Substitutions in a nanobody against maize SUI1

A loop glutamate stands out at this site on the maize protein translation factor SUI1 homolog, offering a binder both its charge and its backbone. Nearby, helices present a hydrophobic patch edged by charged side chains.

The target sequence is: MSDLDIQIPTAFDPFAEANAGDSGAAAGSKDYVHVRIQQRNGRKSLTTVQGLKKEFSYSKILKDLKKEFCCNGTVVQDPELGQVIQLQGDQRKNVSNFLVQAGIVKKEHIKIHGF

The starting nanobody is: QVQLQESGGGLVQAGGSLRLSCAASGRTISTWVMGWYRQAPGKEREFVATINGDRDTNYADSVKGRFTISRDNAKNTVYLQMNSLKPEDTAVYYCAASENPFLNTGNTEERLYQYWGQGTQVTVSS

Modelled complex:
């Protein structure tokens, strides 16, 4: 029934979308917050958070994330995606849990890619 | 049961100063986003200033450099220091509060604030 091994869709299936590039999110994904990992030159990785509602302060969210998880990060402005939070390292689980616990995003409206 | 009570309004000459206070009761506001709005006769209510729990602030262009928002979390109170007052600052000033600590201080939409005071009148005579 489900692929219970490492490819099971309920635990991990966003790999096709995780490598789709920085654009091309379908219009329907505007309702979702996307948490992605991005490999950089060397061994540095970045976790990106895209799609938070504009009524939230991305800088305040970033400040609390950096304090909670002891990581570096920044907010960048993307012409197509708007503000995107970038965190050093693989913080996908940490940031997703934080956003849900803080009531910023409902669990069903967050997508974790490459997981 | 959250109540916001403004005080410190009154009549003042142009060029003068006033300090408004907004005392909150019922709950601690130390992490909340607090704001001041004002409504002149015959006009829509307009944004004046905001402050968040980390003391990041935002001001309407018409008051920048003249007004300062601040907070004293020990007294559960927010202030608006108004200097260099002009007749066009005449309005009822309202304190507003949002429980959401992540609310963007640059977003001035009134719908984002759940609690409002009854207002205090400021009259600036020429």
């Amino acid at each position: 029934m489900s692929d219970l091994d490492i490819q099971i869709p309920t635990a991990f299936d966003p790999f096709a979308e995780a490598n789709a590039g920085d654009s091309g999110a379908a219009a329907g994904s505007k309702d979702y917050v996307h948490v992605r990992i991005q490999q950089r030159n060397g061994r540095k990785s970045l976790t990106t958070v895209q799609g938070l509602k504009k009524e939230f302060s991305y800088s305040k969210i970033l400040k609390d994330l950096k304090k909670e998880f002891c990581c570096n990060g920044t907010v960048v402005q993307d012409p197509e995606l708007g503000q995107v939070i970038q965190l050093q390292g693989d913080q996908r689980k940490n940031v997703s849990n934080f956003l849900v616990q803080a009531g910023i995003v409902k669990k069903e409206h967050i997508k974790i890619h490459g997981f | 049961q959250v109540q916001l009570q403004e005080s410190g309004g009154g009549l003042v000459q142009a060029g003068g100063s006033l300090r408004l206070s907004c005392a909150a009761s019922g709950r601690t506001i130390s992490t909340w986003v607090m704001g001041w709005y004002r409504q002149a006769p015959g006009k829509e209510r307009e944004f004046v200033a905001t402050i968040n729990g980390d003391r990041d602030t935002n001001y309407a262009d018409s008051v920048k450099g003249r007004f300062t928002i601040s907070r004293d979390n020990a007294k559960n109170t927010v202030y608006l220091q108004m200097n260099s007052l002009k007749p066009e600052d005449t309005a009822v000033y309202y304190c507003a509060a949002s429980e959401n600590p992540f609310l963007n201080t640059g977003n001035t939409e009134e719908r984002l604030y759940q609690y409002w005071g009854q207002g205090t009148q400021v009259t600036v005579s020429s």

Numbering is sequential along each chain, with no antibody scheme. All structures and outcomes here are computed predictions, untested by experiment.

At the start, CDR3 lays Phe102 against the target's Lys60, Ile61, Asp64, Phe98, Ala102 and Ile104, while its backbone hydrogen-bonds to that of Ser57. The target's glutamate, Glu55, pairs its backbone with binder Asn104, forms a salt bridge with Arg111 and rests against Leu112. From CDR2, Asp54 bridges to target Lys60 and Lys63. Each round modifies the parent, the best design so far, and is compared with it. Substitutions always refer to the binder.

Round 1, Asn52Asp/Phe102Tyr/Asn104Ser, is expected to enhance affinity greatly and becomes the parent. Tyr102 keeps the phenylalanine's contacts and adds a hydrogen bond to target Asp64, a natural partner for its hydroxyl. Asp52 in CDR2 brings a negative charge just within reach of target Lys60. Ser104 retains the backbone bond but gives up packing against target Phe56. The substitutions arrive together, so none can take sole credit.

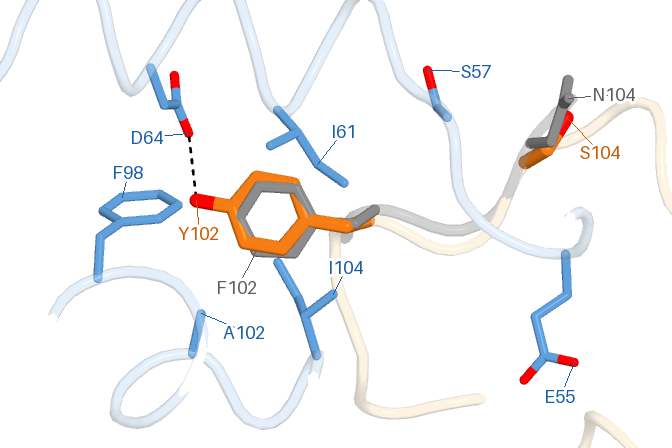
Phe102Tyr and Asn104Ser, with old side chains gray, new ones orange and target residues, including Glu55, Ser57, Asp64 and Phe98, blue. Each close-up shows one of several predicted models, with close polar atoms joined by dashes; some don't hold up in repeat predictions, and the text doesn't count them.

In round 2, Glu99Pro scores level with the parent and is not kept. Neither residue makes lasting contact from this CDR3 position. Elsewhere, binder Asp54 and Arg111 lose their salt bridges while Asp56 gains one to target Lys60, suggesting that these pairings can rearrange cheaply.

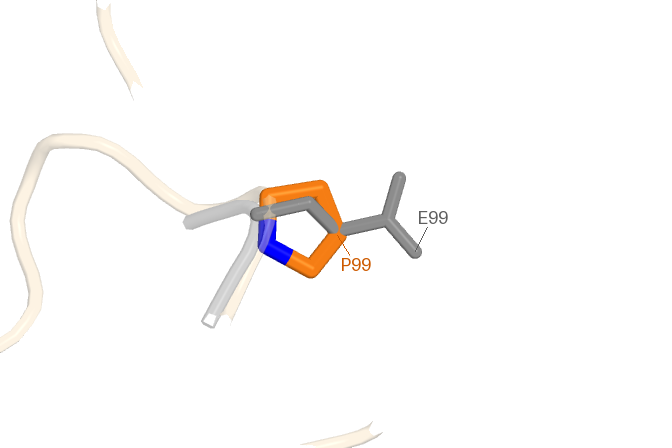
Glu99Pro, with no target residue near enough to draw.

Round 3 tries Asp52Phe/Asn100Thr/Leu112Lys, which scores far below the parent. Phe52 lies against target Lys60 but cannot complement its charge, and Thr100 loses the asparagine's light contact with target Ala102 and Gly103. Lys112 exchanges packing on target Glu55 for a salt bridge, while binder Asp54 loses its own. The new charge pair is evidently not enough to rescue the combination.

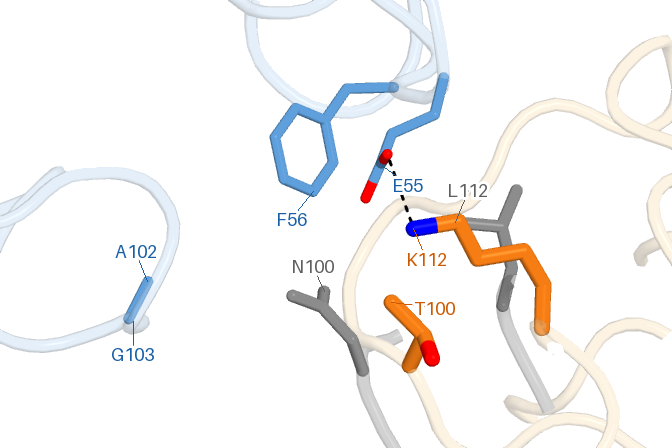
Asn100Thr and Leu112Lys beside target Glu55, Phe56, Ala102 and Gly103.

Trp32Asp/Asn107Ser, in round 4, scores above the parent and is carried forward. Ser107 sits against target Glu55 as the asparagine did and adds a hydrogen bond to its backbone, which may suit a short hydroxyl side chain. Position 32 in CDR1 makes no persistent contact before or after, although an indirect contribution remains possible.

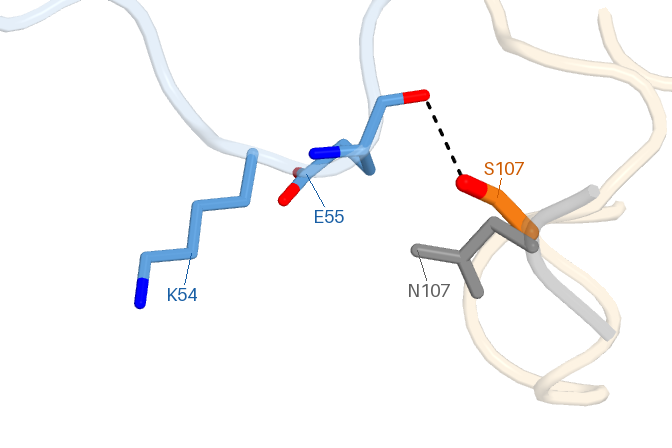
Asn107Ser with target Lys54 and Glu55.

Round 5 repeats Glu99Pro on this new parent, and predicted affinity is essentially unchanged. The position again stays clear of the target. The loop seems to accept proline's restricted backbone without profiting from it, and Glu99 stays.

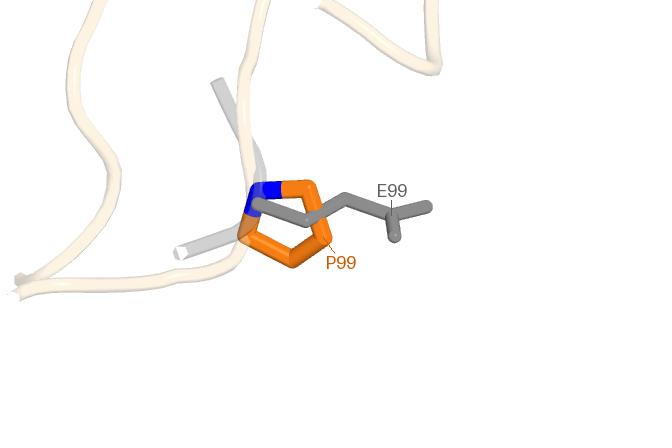
Glu99Pro, with no target residue in drawing range.

With Asp54Gln/Tyr102Glu/Ser107His, round 6 is expected to reduce affinity sharply. The complex cannot be placed reliably, so there are no new contacts to interpret. The substitutions remove an acid paired with target Lys60 and Lys63, enlarge the serine beside Glu55, and replace the ring on the hydrophobic patch with a carboxylate. Any of these could hurt.

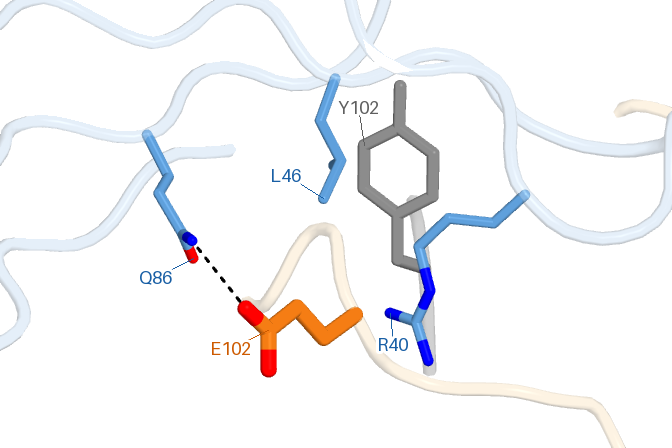
Tyr102Glu, with the old binder laid onto the new pose, near target Arg40, Leu46 and Gln86.

Round 7 introduces Tyr102Phe/Leu103Asn and scores far below the parent. Phe102 preserves the ring's packing but cannot hydrogen-bond to target Asp64. Asn103 lies against target Phe56, whereas the leucine covered Glu55. Binder Asn100 and Pro101 also lose their respective hydrogen bonds to target Gly103 and Lys60. The cost may therefore reflect the missing hydroxyl, a less well seated loop, or both.

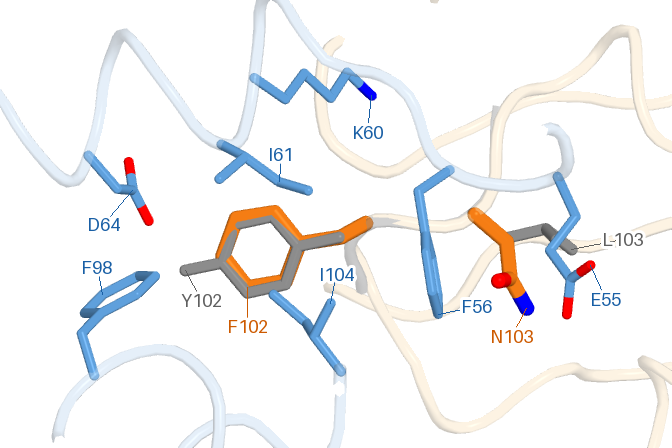
Tyr102Phe/Leu103Asn among target residues including Glu55, Phe56, Lys60 and Asp64.

In round 8, Gly53Trp is expected to reduce affinity. The glycine only brushes target Lys60, and the much larger indole merely grazes Lys60 and Lys63. Binder Asp52 and Asp56 gain salt bridges to Lys60, but Pro101 loses its backbone bond to that lysine. Bulk here perhaps disturbs the local arrangement while burying little surface.

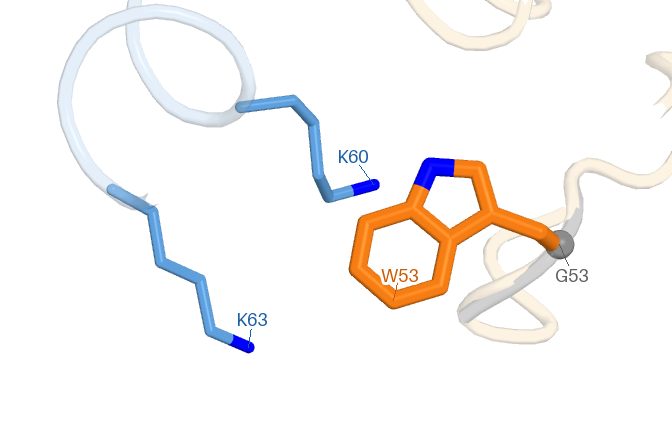
Gly53Trp next to target Lys60 and Lys63.

Ser104Phe, in round 9, scores about the same as the parent, which is retained. The ring adds packing against target Phe56, and both the Ser57 contact and the backbone bond to Glu55 persist. The extra surface brings no evident benefit.

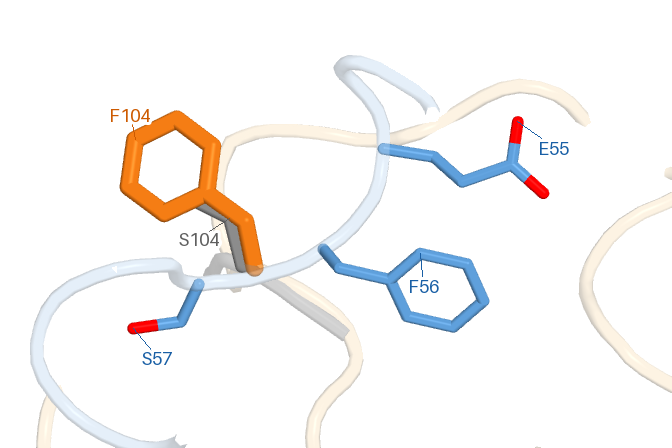
Ser104Phe with target Glu55, Phe56 and Ser57.

Round 10 tries Ser104Lys, with no appreciable change in predicted affinity, so serine stays. The lysine hydrogen-bonds to the backbone of target Lys54 and stretches along Glu55, Phe56 and Ser57. Target Lys60 meanwhile switches from binder Asp54 to Asp52 and loses its bond to Pro101. Every residue tried at binder position 104 keeps the backbone pairing with Glu55, which probably explains the tolerance.

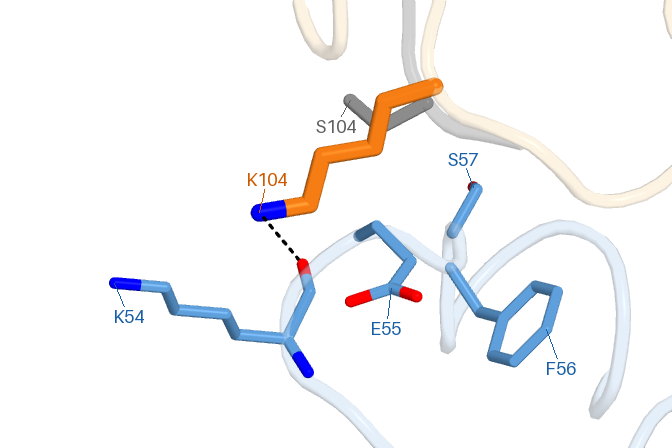
Ser104Lys along target Lys54, Glu55, Phe56 and Ser57.

Round 11, Ser104Lys/Arg111Gly, scores below the parent. Lys104 makes the same contacts as when it was neutral alone, which points to Arg111Gly. The arginine only skims target Glu55 in the parent, so losing that contact is a thin explanation. Glycine may also loosen the loop or remove useful positive charge.

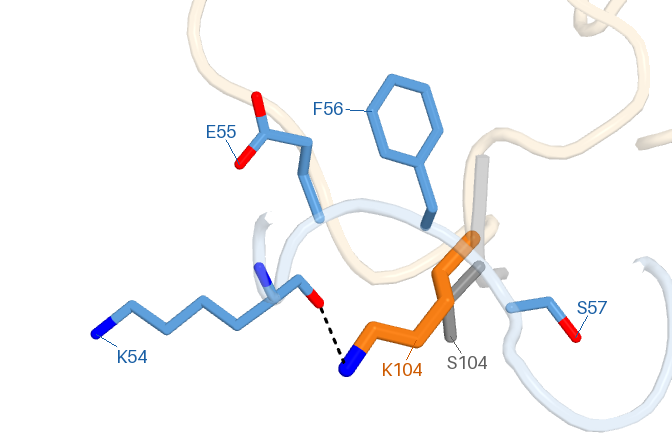
Ser104Lys beside the target stretch from Lys54 to Ser57.

Asp52Tyr/Leu103His, in round 12, is expected to reduce affinity considerably. Tyr52 puts a neutral ring against target Lys60, and His103 trades the leucine's packing on Glu55 for a backbone hydrogen bond to Lys60. That lysine gains binder Asp56 as a partner but loses Asp54 and Pro101. Disruption around either target residue could be responsible.

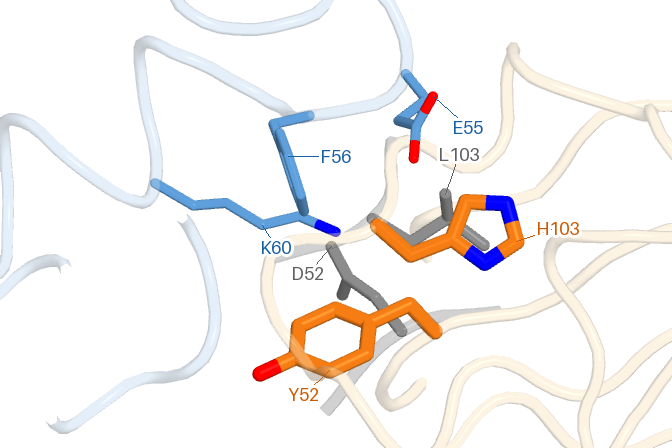
Leu103His and Asp52Tyr with target Glu55, Phe56 and Lys60.

In round 13, Asp54Glu/Tyr102Ile/Ser107Lys scores far below the parent. The nanobody is modelled in a different pose, with Glu54 paired to target Lys44 and Ile102 only glancing off Gln38, Leu46 and Gln86. Lys107 ends up near the like charge of target Arg40. These contacts look a poor exchange for an aromatic ring seated on the original patch.

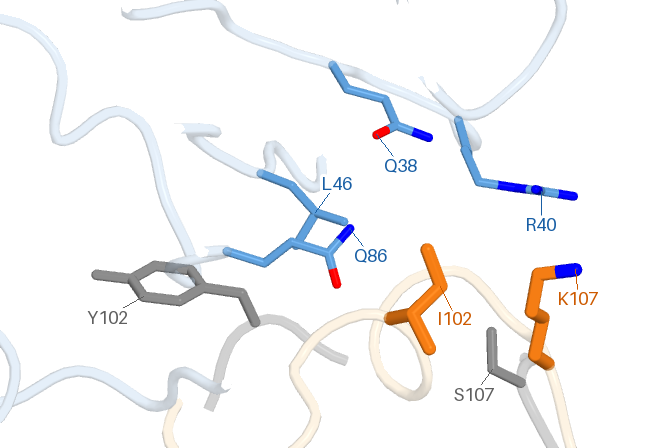
Tyr102Ile and Ser107Lys, with the old binder laid onto the new pose, near target Gln38, Arg40, Leu46 and Gln86.

For Ser107Arg/Leu112Asn in round 14, a large reduction in affinity is expected. Arginine might seem a good match for target Glu55, yet it only leans on it, forming no salt bridge and losing the serine's hydrogen bond. Asn112 hardly reaches the glutamate that the leucine covered. Binder Asn100 and Pro101 also lose hydrogen bonds, suggesting that the disturbance spreads along CDR3.

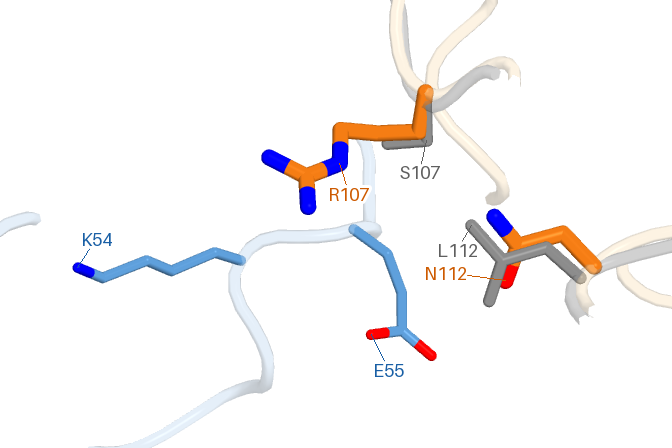
Ser107Arg/Leu112Asn beside target Lys54 and Glu55.

Round 15, Arg111Lys, scores on a par with the parent and is not adopted. The faint contact with target Glu55 disappears, and binder Asp52 gains a salt bridge to Lys60. Compared with glycine, this suggests that a long, positive side chain matters more here than direct contact.

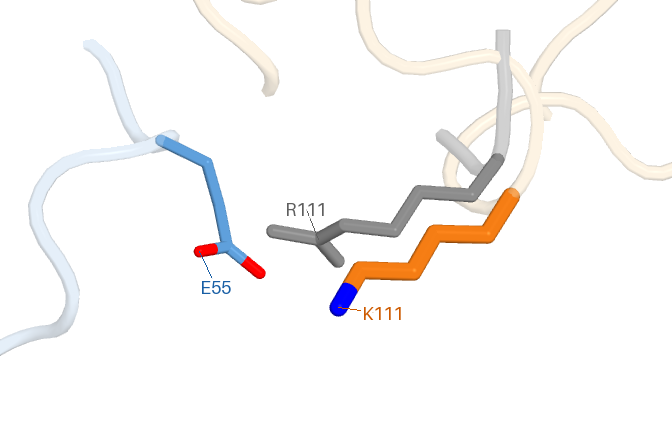
Arg111Lys with target Glu55.

Tyr102Leu/Ser107Asn, in round 16, scores far below the parent, and no dependable pose emerges. Asn107 was compatible with the original site in earlier parents, so suspicion falls mainly on Leu102, though it is not tested alone. Leucine is hydrophobic but lacks tyrosine's flat face and hydroxyl.

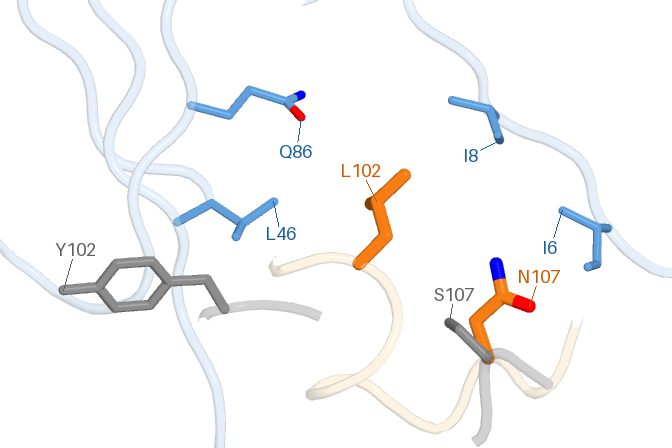
Tyr102Leu/Ser107Asn, with the old binder laid onto the new pose, near target Ile6, Ile8, Leu46 and Gln86.

Round 17 combines Asp52Asn/Asn100Ile/Leu103His and is expected to reduce affinity greatly. Asn52 stays near target Lys60 without a charge, and His103 still meets Glu55. Ile100 lies against target Glu55 and Phe56, but its side chain cannot replace the asparagine's hydrogen bond to the Gly103 backbone. Binder Pro101 gains packing and loses its bond to Lys60. The added nonpolar contact apparently fails to compensate.

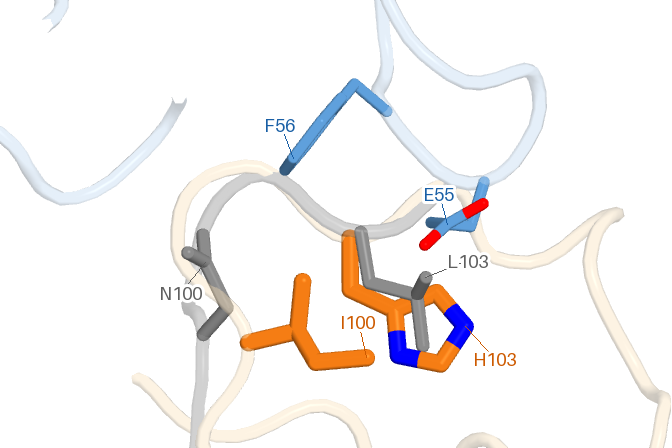
Asn100Ile and Leu103His, with the old binder laid onto the new pose, beside target Glu55 and Phe56.

In round 18, Ser98Asn scores slightly above the parent and is kept. Neither residue has a stable contact with the target, so the interface does not explain this small gain.

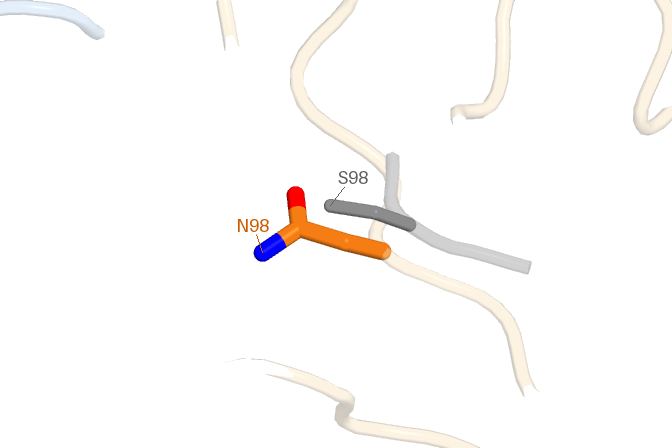
Ser98Asn, with no target residue close enough to show.

The best design overall is Trp32Asp/Asn52Asp/Ser98Asn/Phe102Tyr/Asn104Ser/Asn107Ser. It scores far above the start, and its interface is predicted with confidence.

Its sequence is: QVQLQESGGGLVQAGGSLRLSCAASGRTISTDVMGWYRQAPGKEREFVATIDGDRDTNYADSVKGRFTISRDNAKNTVYLQMNSLKPEDTAVYYCAANENPYLSTGSTEERLYQYWGQGTQVTVSS

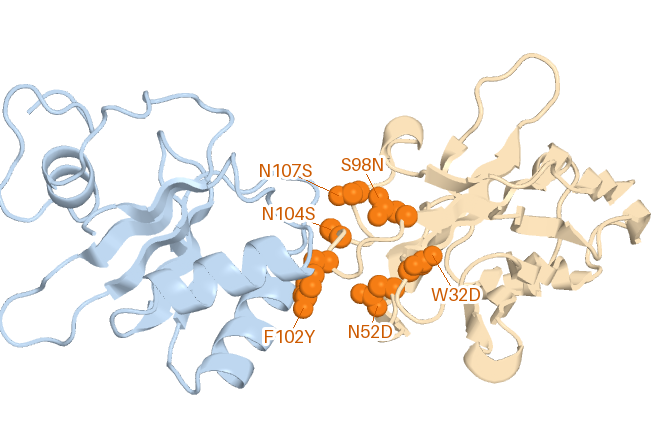
The final complex, with the target pale blue, the binder pale orange and side chains that differ from the start as orange spheres.

The predictions favor an aromatic residue at binder position 102, with tyrosine both covering the target's Ile61, Phe98, Ala102 and Ile104 and hydrogen-bonding to Asp64. Around it, CDR3 holds the target's backbone: Asn100 bonds to Ala102 and Gly103, the main chains of Tyr102 and Ser104 pair with Ser57 and Glu55, and the small Ser107 also bonds to Glu55. The better designs keep leucines at binder positions 103 and 112 against that glutamate. They meet target Lys60 with aspartates at 52 and 54 and the backbone of Pro101.

Binder positions 99 and 104 tolerate the side chains tried, and 111 accepts arginine or lysine. The models disfavor tryptophan at 53 and glycine at 111. On the less certain evidence of combined substitutions, they also argue against nonaromatic residues at 102, losing the acid at 52 or the amide at 100, bulky residues at 107, and polar replacements for either leucine.